Side-chain preferences of a minibinder against a Priestia DinB-like protein

The target is a DinB-like domain-containing protein from Priestia: MNSYCEMVFNQINVNIHSLTAIINDVTEEELAYRPLPHKRSIQELLQHLCLICSADYYISLGYSADKMNDFYLQHPAYTKLELKAALVEGFNQLKAAYSSFDEQKLFSLQTSYWGCTYTRFEWLLEIQSHLYHHRAELYTLLTCYRRNGLDVVLFE

The starting design is a 94-residue minibinder: NSDEAEDRNENTPKGRLKRARELVRKVAPEATLAELSALIAKFEKRLAASRENYTPGNEVQTKPILMLEVTIRELKKYRAEQAIKYAASGGAGQ

Backbone model:
């Protein structure tokens, strides 16, 4: 794997590890918690979060909106075990893909179905940012719900 | 053809086995036998759908199929080991 990609994957792995710990600790009551009627519940947020590695990778390959809708329909995850499996599966797929990319391929451009154009390396940075954005959202909702911190290591 | 080069290639049989075992180690601890069975069934359903739509030589389709096959096998192996462990401990560890 390219050394710069390896450094990014180390930071993604910190996120994945902390998310696994949060999923292990979340209760069934908390999964159902919806802060506002039109906002995601904790379960819905986890479903989205656990698919980011896979979904953003396929988007970066140029998948259409229709193909992405099919992807989401084919990857349901409701239980804590299923959510963790989706998270780890997506992370492993992303690592395997980027392990094969040489420098020339990493700097080639890829365009999303809504017209966002990044290099393959920048798509990896987008995936990292997207994961950390939603981890912050998840952590805040859970700490607000519990009125207490979580016993989770967020940075390693 | 070097074993080291093949071992570093994440898209080889050894690389897929390593990822499948990593998934089991990270995901399956503390799962009940029933939960493991439900997860395996979901993966088997996805594998069956993928095989139905398979076009020979399509690398985009082949890689996920091979990964699912080894992941299901490793999950089933873990479930069998847990079933033996529960039987040996008498469930209560007495």
């Amino acid at each position: 794997m390219n050394s710069y990609c390896e450094m990014v994957f180390n930071q993604i792995n910190v996120n994945i590890h902390s998310l696994t710990a949060i999923i292990n600790d979340v209760t069934e009551e908390e999964l159902a918690y919806r802060p506002l009627p039109h906002k995601r519940s904790i379960q819905e947020l986890l479903q989205h979060l656990c698919l980011i590695c896979s979904a953003d990778y396929y988007i970066s390959l140029g998948y259409s909106a229709d193909k992405m809708n099919d992807f989401y329909l084919q990857h349901p995850a409701y239980t804590k075990l299923e959510l963790k499996a989706a998270l780890v599966e997506g992370f492993n797929q992303l690592k395997a893909a980027y392990s094969s990319f040489d420098e020339q391929k990493l700097f080639s451009l890829q365009t999303s179905y809504w017209g966002c154009t990044y290099t393959r390396f920048e798509w990896l940075l987008e995936i990292q940012s997207h994961l950390y954005h939603h981890r912050a959202e998840l952590y805040t909702l859970l700490t607000c719900y519990r009125r207490n911190g979580l016993d989770v290591v967020l940075f390693e | 053809n070097s074993d080291e080069a093949e071992d570093r290639n994440e898209n080889t049989p050894k690389g897929r086995l390593k990822r499948a075992r990593e998934l089991v180690r990270k995901v399956a601890p503390e799962a009940t036998l029933a939960e493991l069975s439900a997860l395996i069934a979901k993966f088997e359903k996805r594998l069956a759908a993928s095989r139905e739509n398979y076009t020979p030589g399509n690398e985009v389709q082949t890689k996920p199929i091979l990964m699912l096959e080894v992941t299901i096998r490793e999950l089933k192996k873990y479930r069998a080991e847990q079933a033996i462990k529960y039987a040996a401990s008498g469930g209560a560890g007495q």

The site centres on the target helix that runs from Leu81 to Ser100. Binder helix 2 lies against it through Arg19, Leu23, Lys26 and Val27. From binder helix 3, Leu39 packs near the start of the target helix, while Lys42 and Arg46 form salt bridges with the target's Glu82 and Glu89. All structures and binding changes described here are computational predictions, not measurements. Each variant carries mutations made in the current lead, the best binder design up to that point.

1. R19H replaces an arginine that packs against target Asn92 and shares a backbone hydrogen bond with it. Predicted affinity is essentially unchanged, and the mutation is not kept. Histidine preserves both contacts and reaches target Ala96, suggesting that the long cationic side chain is dispensable.

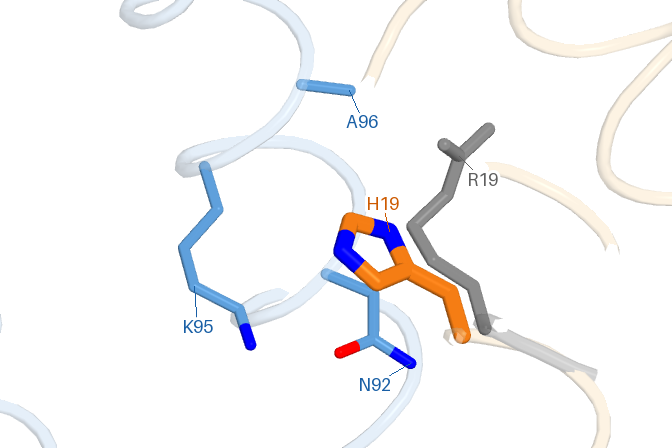
R19H beside target Asn92, Lys95 and Ala96, with the old side chain in gray, the new one in orange and target residues in blue. Dashes in these pictures mark polar contacts in a single prediction; only those that persist from model to model count as bonds in the text.

2. L23F+K63R alters a leucine resting on target Val88 and Glu89, and a helix 4 lysine with no stable partner. The result is a predicted loss, so the starting design remains the lead. Phe23 lies on target Ala85 and Val88, Arg63 stays unengaged, and binder Arg46 loses its hydrogen bond to target His75. The ring may disturb the seating of helix 3, although the two mutations are not separated.

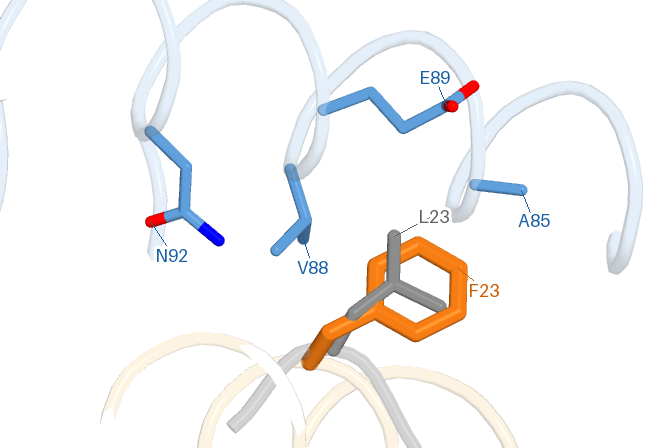
L23F with target Ala85, Val88, Glu89 and Asn92.

3. E35L removes a helix 3 carboxylate that only grazes target Leu81. Predicted affinity decreases, and glutamate stays. The variant cannot be placed reliably on the target, so contacts offer no explanation.

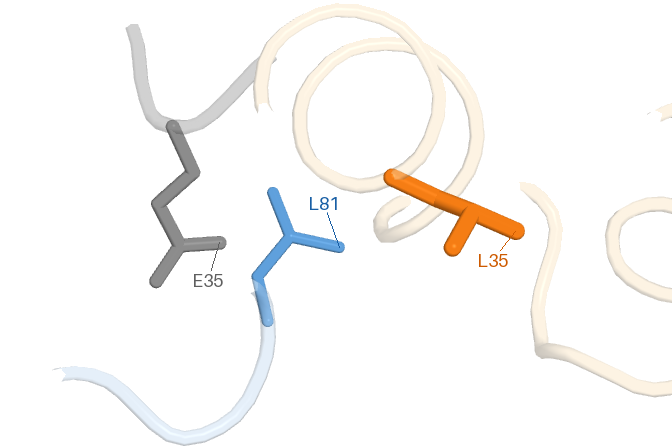
E35L near target Leu81, superimposed on the earlier design's pose.

4. A49Y puts an aromatic ring on helix 3, where alanine makes no lasting contact. A large predicted gain makes this variant the current lead. Tyr49 packs against target Tyr58, Tyr63, Phe71 and His75 and hydrogen-bonds to the backbone of target Lys67. The binder shifts, bringing its Phe43 into contact while helix 2 loses some packing on target Val88. Tyrosine probably succeeds by reaching an aromatic patch too distant for a methyl group.

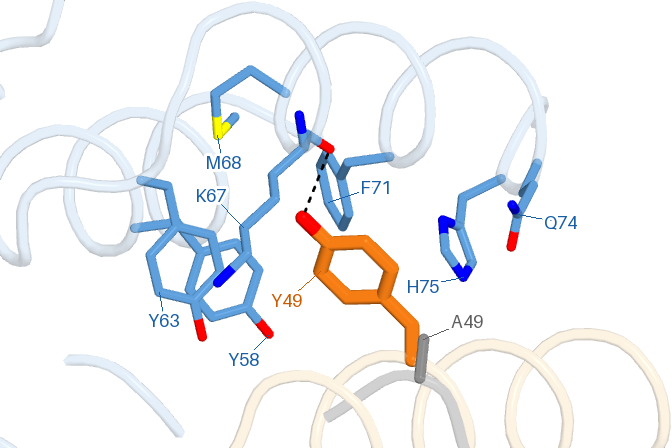
A49Y among target Tyr58, Tyr63, Lys67, Phe71 and His75, with the old binder superimposed on the new pose.

5. E35R reverses the charge of the glutamate at the edge of target Leu81. Predicted affinity decreases sharply, and the variant is discarded. Again no reliable pose emerges. Since leucine and arginine both do harm, the acidic group may matter, but its sparse contacts do not show why.

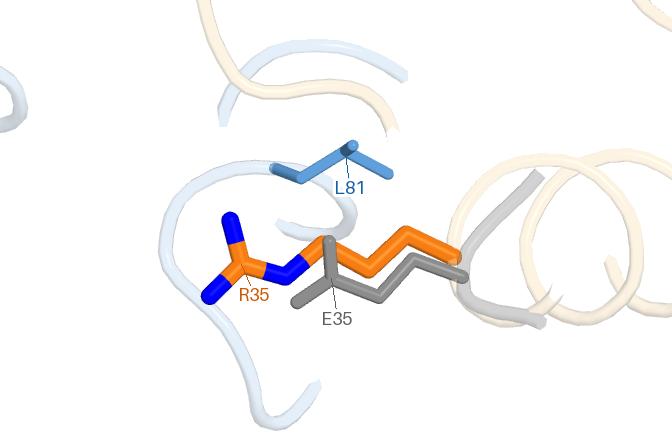
E35R near target Leu81, superimposed on the earlier design's pose.

6. R19L+K26I replaces two basic residues on helix 2. Arg19 touches target Asn92 near the similarly charged Lys95, and Lys26 brushes target Lys84 and Val88. Predicted affinity increases, and both mutations are carried forward. In a shifted pose, Leu19 packs against target Asn92 and Lys95, and Ile26 against target Thr20 and Val88. Better nonpolar packing and reduced repulsion are plausible causes, but neither mutation can be credited alone.

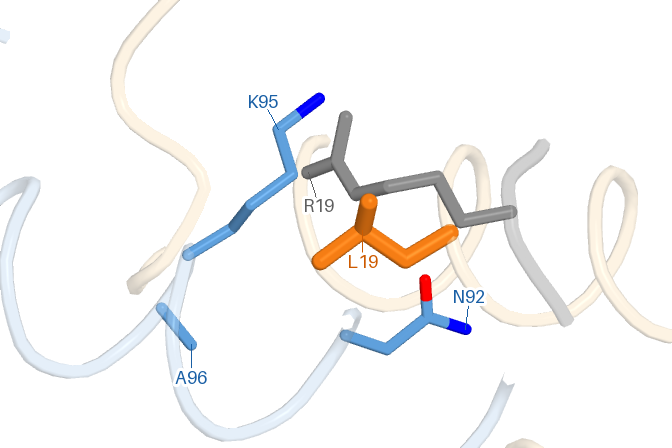
R19L with target Asn92, Lys95 and Ala96.

7. R8K changes the helix 1 arginine that forms a salt bridge with target Glu6. The prediction is about level, and Arg8 is retained. The bridge gives way to a hydrogen bond between the backbones of Lys8 and target Met1, which suggests that the ion pair is not essential.

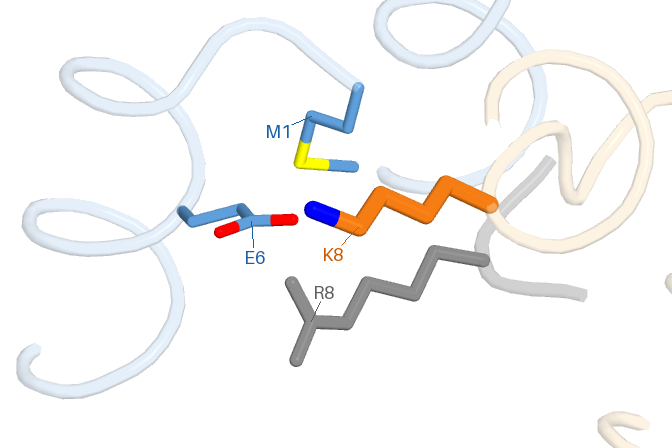
R8K with target Met1 and Glu6.

8. N11I+F43S alters two residues in marginal contact, Asn11 with target Ala96, Ser99 and Ser100, and Phe43 with target Ala85 and Glu89. There is no clear predicted gain or loss, and the lead stands. Ile11 settles on target Ala96, while Ser43 has no steady partner. Either both positions matter little or their effects cancel.

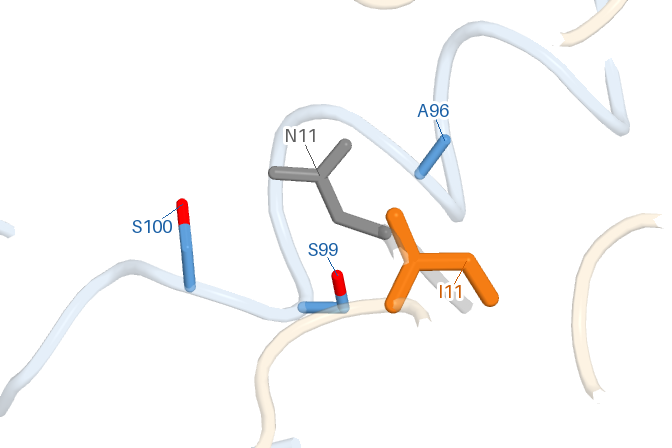
N11I with target Ala96, Ser99 and Ser100.

9. E10T+P64L changes a loop glutamate that packs against target Lys95 and Ala96, pairs with the Lys95 charge and has a backbone hydrogen bond to Ser99. The proline only skims target Tyr58 and Gln93. Predicted affinity holds steady, and neither mutation is adopted. Thr10 hydrogen-bonds to the target backbone at Lys95 and Ala96, perhaps offsetting the lost salt bridge, while Leu64 remains peripheral.

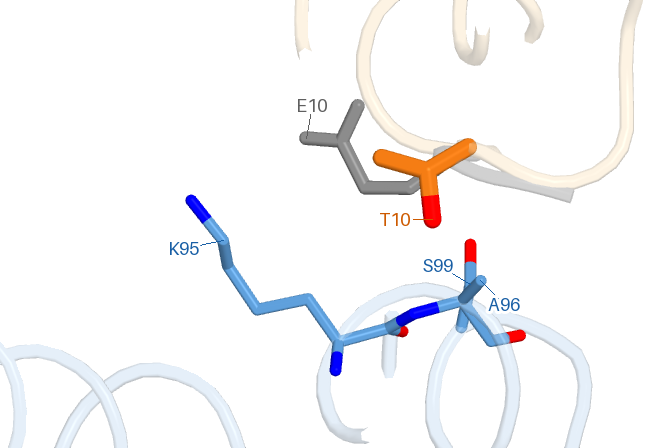
E10T with target Lys95, Ala96 and Ser99.

10. E10P+L23F replaces the same glutamate, together with the leucine on target Val88 and Glu89. The pair brings a predicted gain and enters the current lead. Pro10 rests on target Ala96 and Ser99, binder Asn11 gains a hydrogen bond to the Ala96 backbone, and Phe23 adds target Ala85 to the leucine's contacts. Proline may hold the loop in a favorable shape. L23F accompanied a predicted loss in variant 2, which hints that proline matters more, although the backgrounds differ.

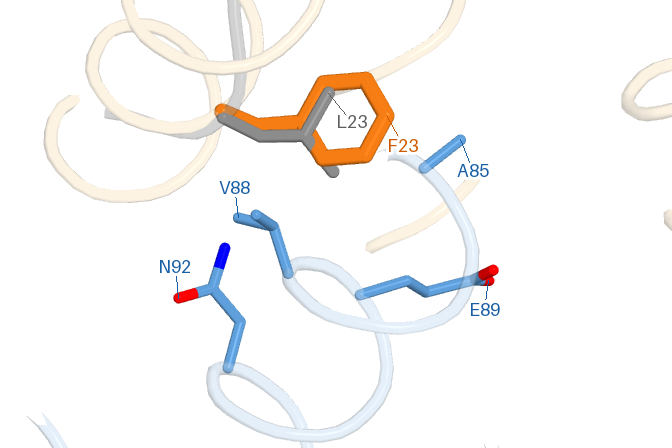
L23F beside target Ala85, Val88, Glu89 and Asn92.

11. F23Q+E35R substitutes the ring covering target Ala85, Val88 and Glu89, and the glutamate bordering target Leu81. The predicted loss is large, and the lead is unchanged. The pose shifts, with Gln23 hydrogen-bonding to the backbone of target Ala85 and Arg35 lying on target Leu81, while binder Asn11 and Leu19 lose hydrogen bonds. E35R is damaging alone in variant 5 and could account for this result, leaving the cost of glutamine unknown.

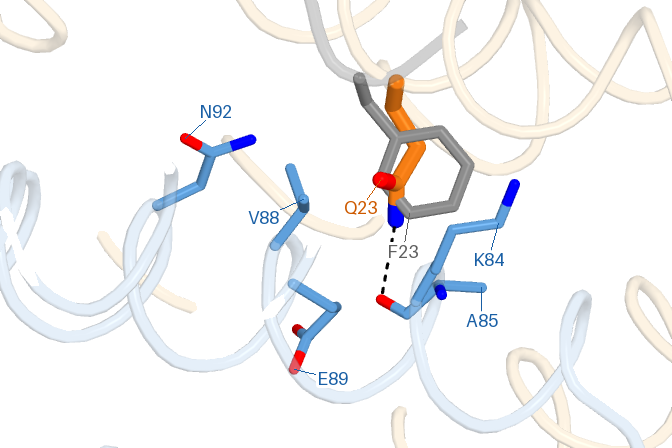
F23Q with target Lys84, Ala85, Val88, Glu89 and Asn92.

12. F23L+V27I returns that ring to leucine and enlarges a valine that contacts target Lys84, Ala85 and Val88. Predicted affinity scarcely moves, so the lead is kept. Leu23 gives up target Ala85, while Ile27 gains target Leu81 and loses Val88. This surface appears to accept more than one arrangement of hydrophobic side chains.

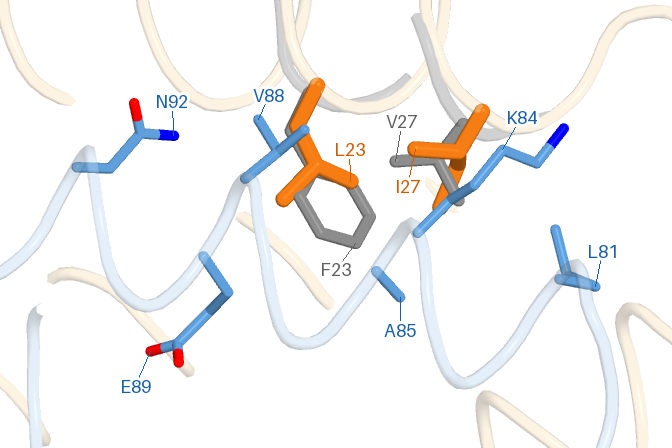
F23L+V27I with target Leu81, Lys84, Ala85, Val88 and Glu89.

13. L39A truncates the helix 3 leucine seated on target Leu81 and Ala85. A large predicted loss follows, and leucine is retained. Ala39 hardly reaches target Leu81, and binder Val27 loses its backbone hydrogen bond to target Lys84. The leucine probably serves as a hydrophobic anchor, filling space that alanine leaves empty.

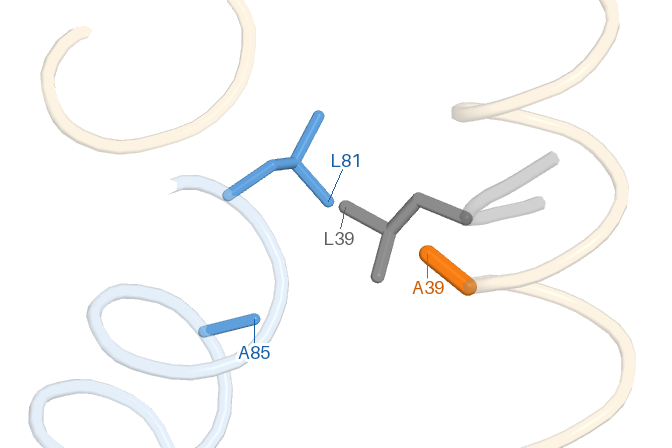
L39A with target Leu81 and Ala85.

14. L19N+V27Y changes the leucine on target Asn92 and the valine on target Lys84, Ala85 and Val88. Predicted affinity decreases steeply, and both mutations are dropped. No dependable pose is available to interpret. Tyrosine may be too bulky for the space between the helices, although a contribution from asparagine cannot be excluded.

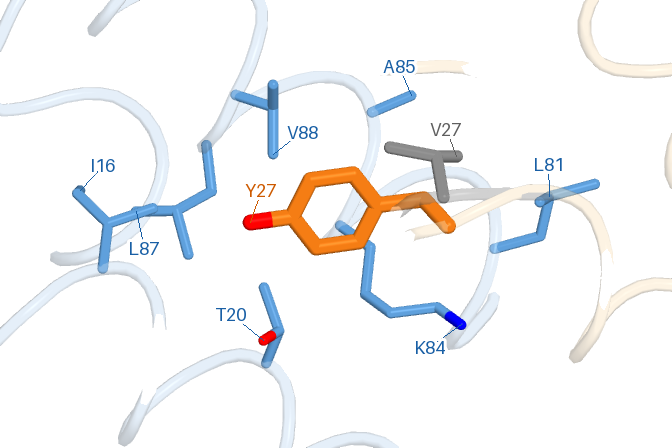
V27Y superimposed on the earlier design's pose, near target Ile16, Thr20, Leu81, Lys84, Ala85 and Val88.

15. L19D introduces an acid in place of the leucine on target Asn92. The predicted effect is neutral, and Leu19 stays. Aspartate keeps the packing and backbone hydrogen bond with target Asn92 and adds a salt bridge to target Lys95. The ion pair may just repay the cost of desolvating a carboxylate.

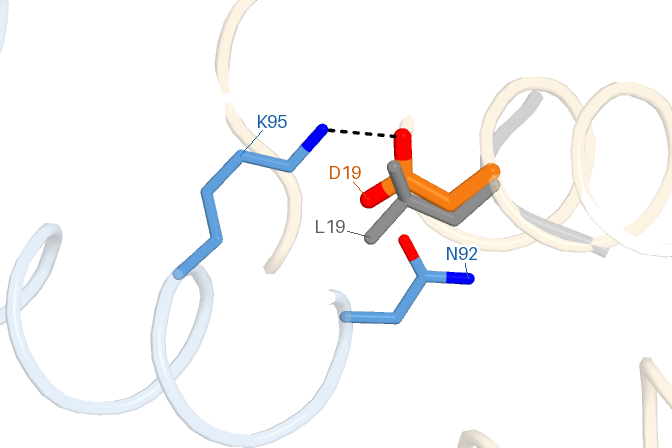
L19D with target Asn92 and Lys95.

16. I26W enlarges the residue lying against target Thr20 and Val88. Predicted affinity is comparable, and isoleucine is kept. Tryptophan retains target Val88 and trades Thr20 for Asn13, Ile16 and Phe91. There seems to be room for bulk here, but wider contact brings no evident benefit.

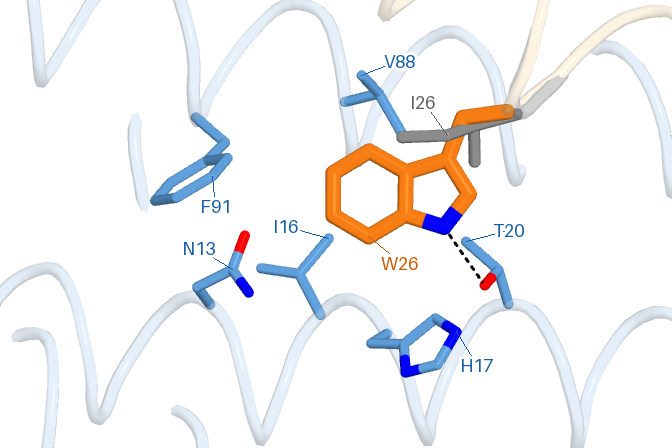
I26W with target Asn13, Ile16, Thr20, Val88 and Phe91.

17. R8K is repeated in the current lead, where Arg8 still pairs with target Glu6. Once more the prediction shows no appreciable change, and the lead stands. This time lysine makes no persistent contact, strengthening the inference that the salt bridge contributes little.

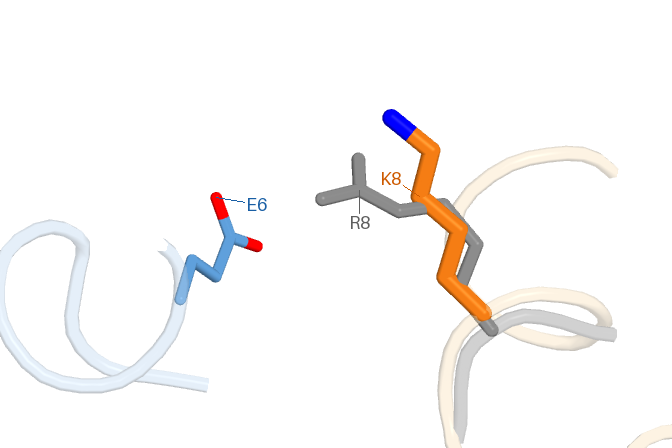
R8K with target Glu6.

The best design overall is variant 10, which carries E10P+R19L+L23F+K26I+A49Y and shows a large predicted gain over the start: NSDEAEDRNPNTPKGRLKLAREFVRIVAPEATLAELSALIAKFEKRLAYSRENYTPGNEVQTKPILMLEVTIRELKKYRAEQAIKYAASGGAGQ

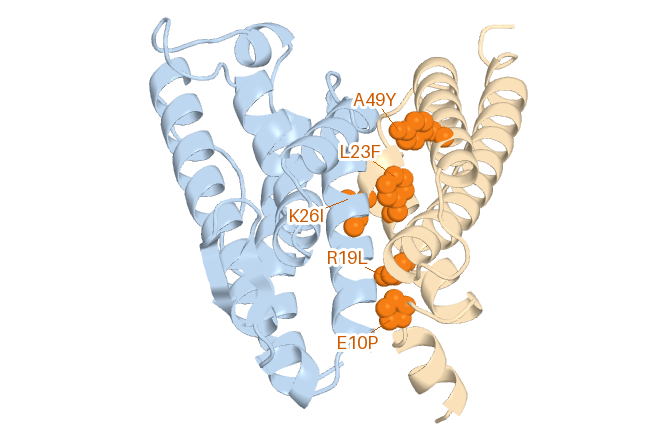
The final complex, with the target in pale blue, the binder in pale orange and side chains that differ from the start as orange spheres.

The predictions favor a binder that covers target Leu81, Ala85 and Val88 with hydrophobic side chains. On the binder, this means leucine at position 39, a compact branched residue at 27, phenylalanine or perhaps leucine at 23, and isoleucine or tryptophan at 26. Tyrosine at 49 gives the clearest predicted gain from a single mutation. Its exact seating is less certain, since it meets the target's aromatic patch when introduced but rests on target Gln74 in the final model.

Toward the other end of the site, the predictions favor proline at binder position 10 and leucine at 19, though each enters with a second mutation and aspartate serves about as well at 19. Binder Lys42 and Arg46 pair with target Glu82 and Glu89 in the final model but are never varied. The changes to avoid in the binder are shortening Leu39 to alanine, combining tyrosine at 27 with asparagine at 19, and exchanging Glu35 for a hydrophobic or basic residue, which lowers predicted affinity even though the glutamate scarcely meets the target.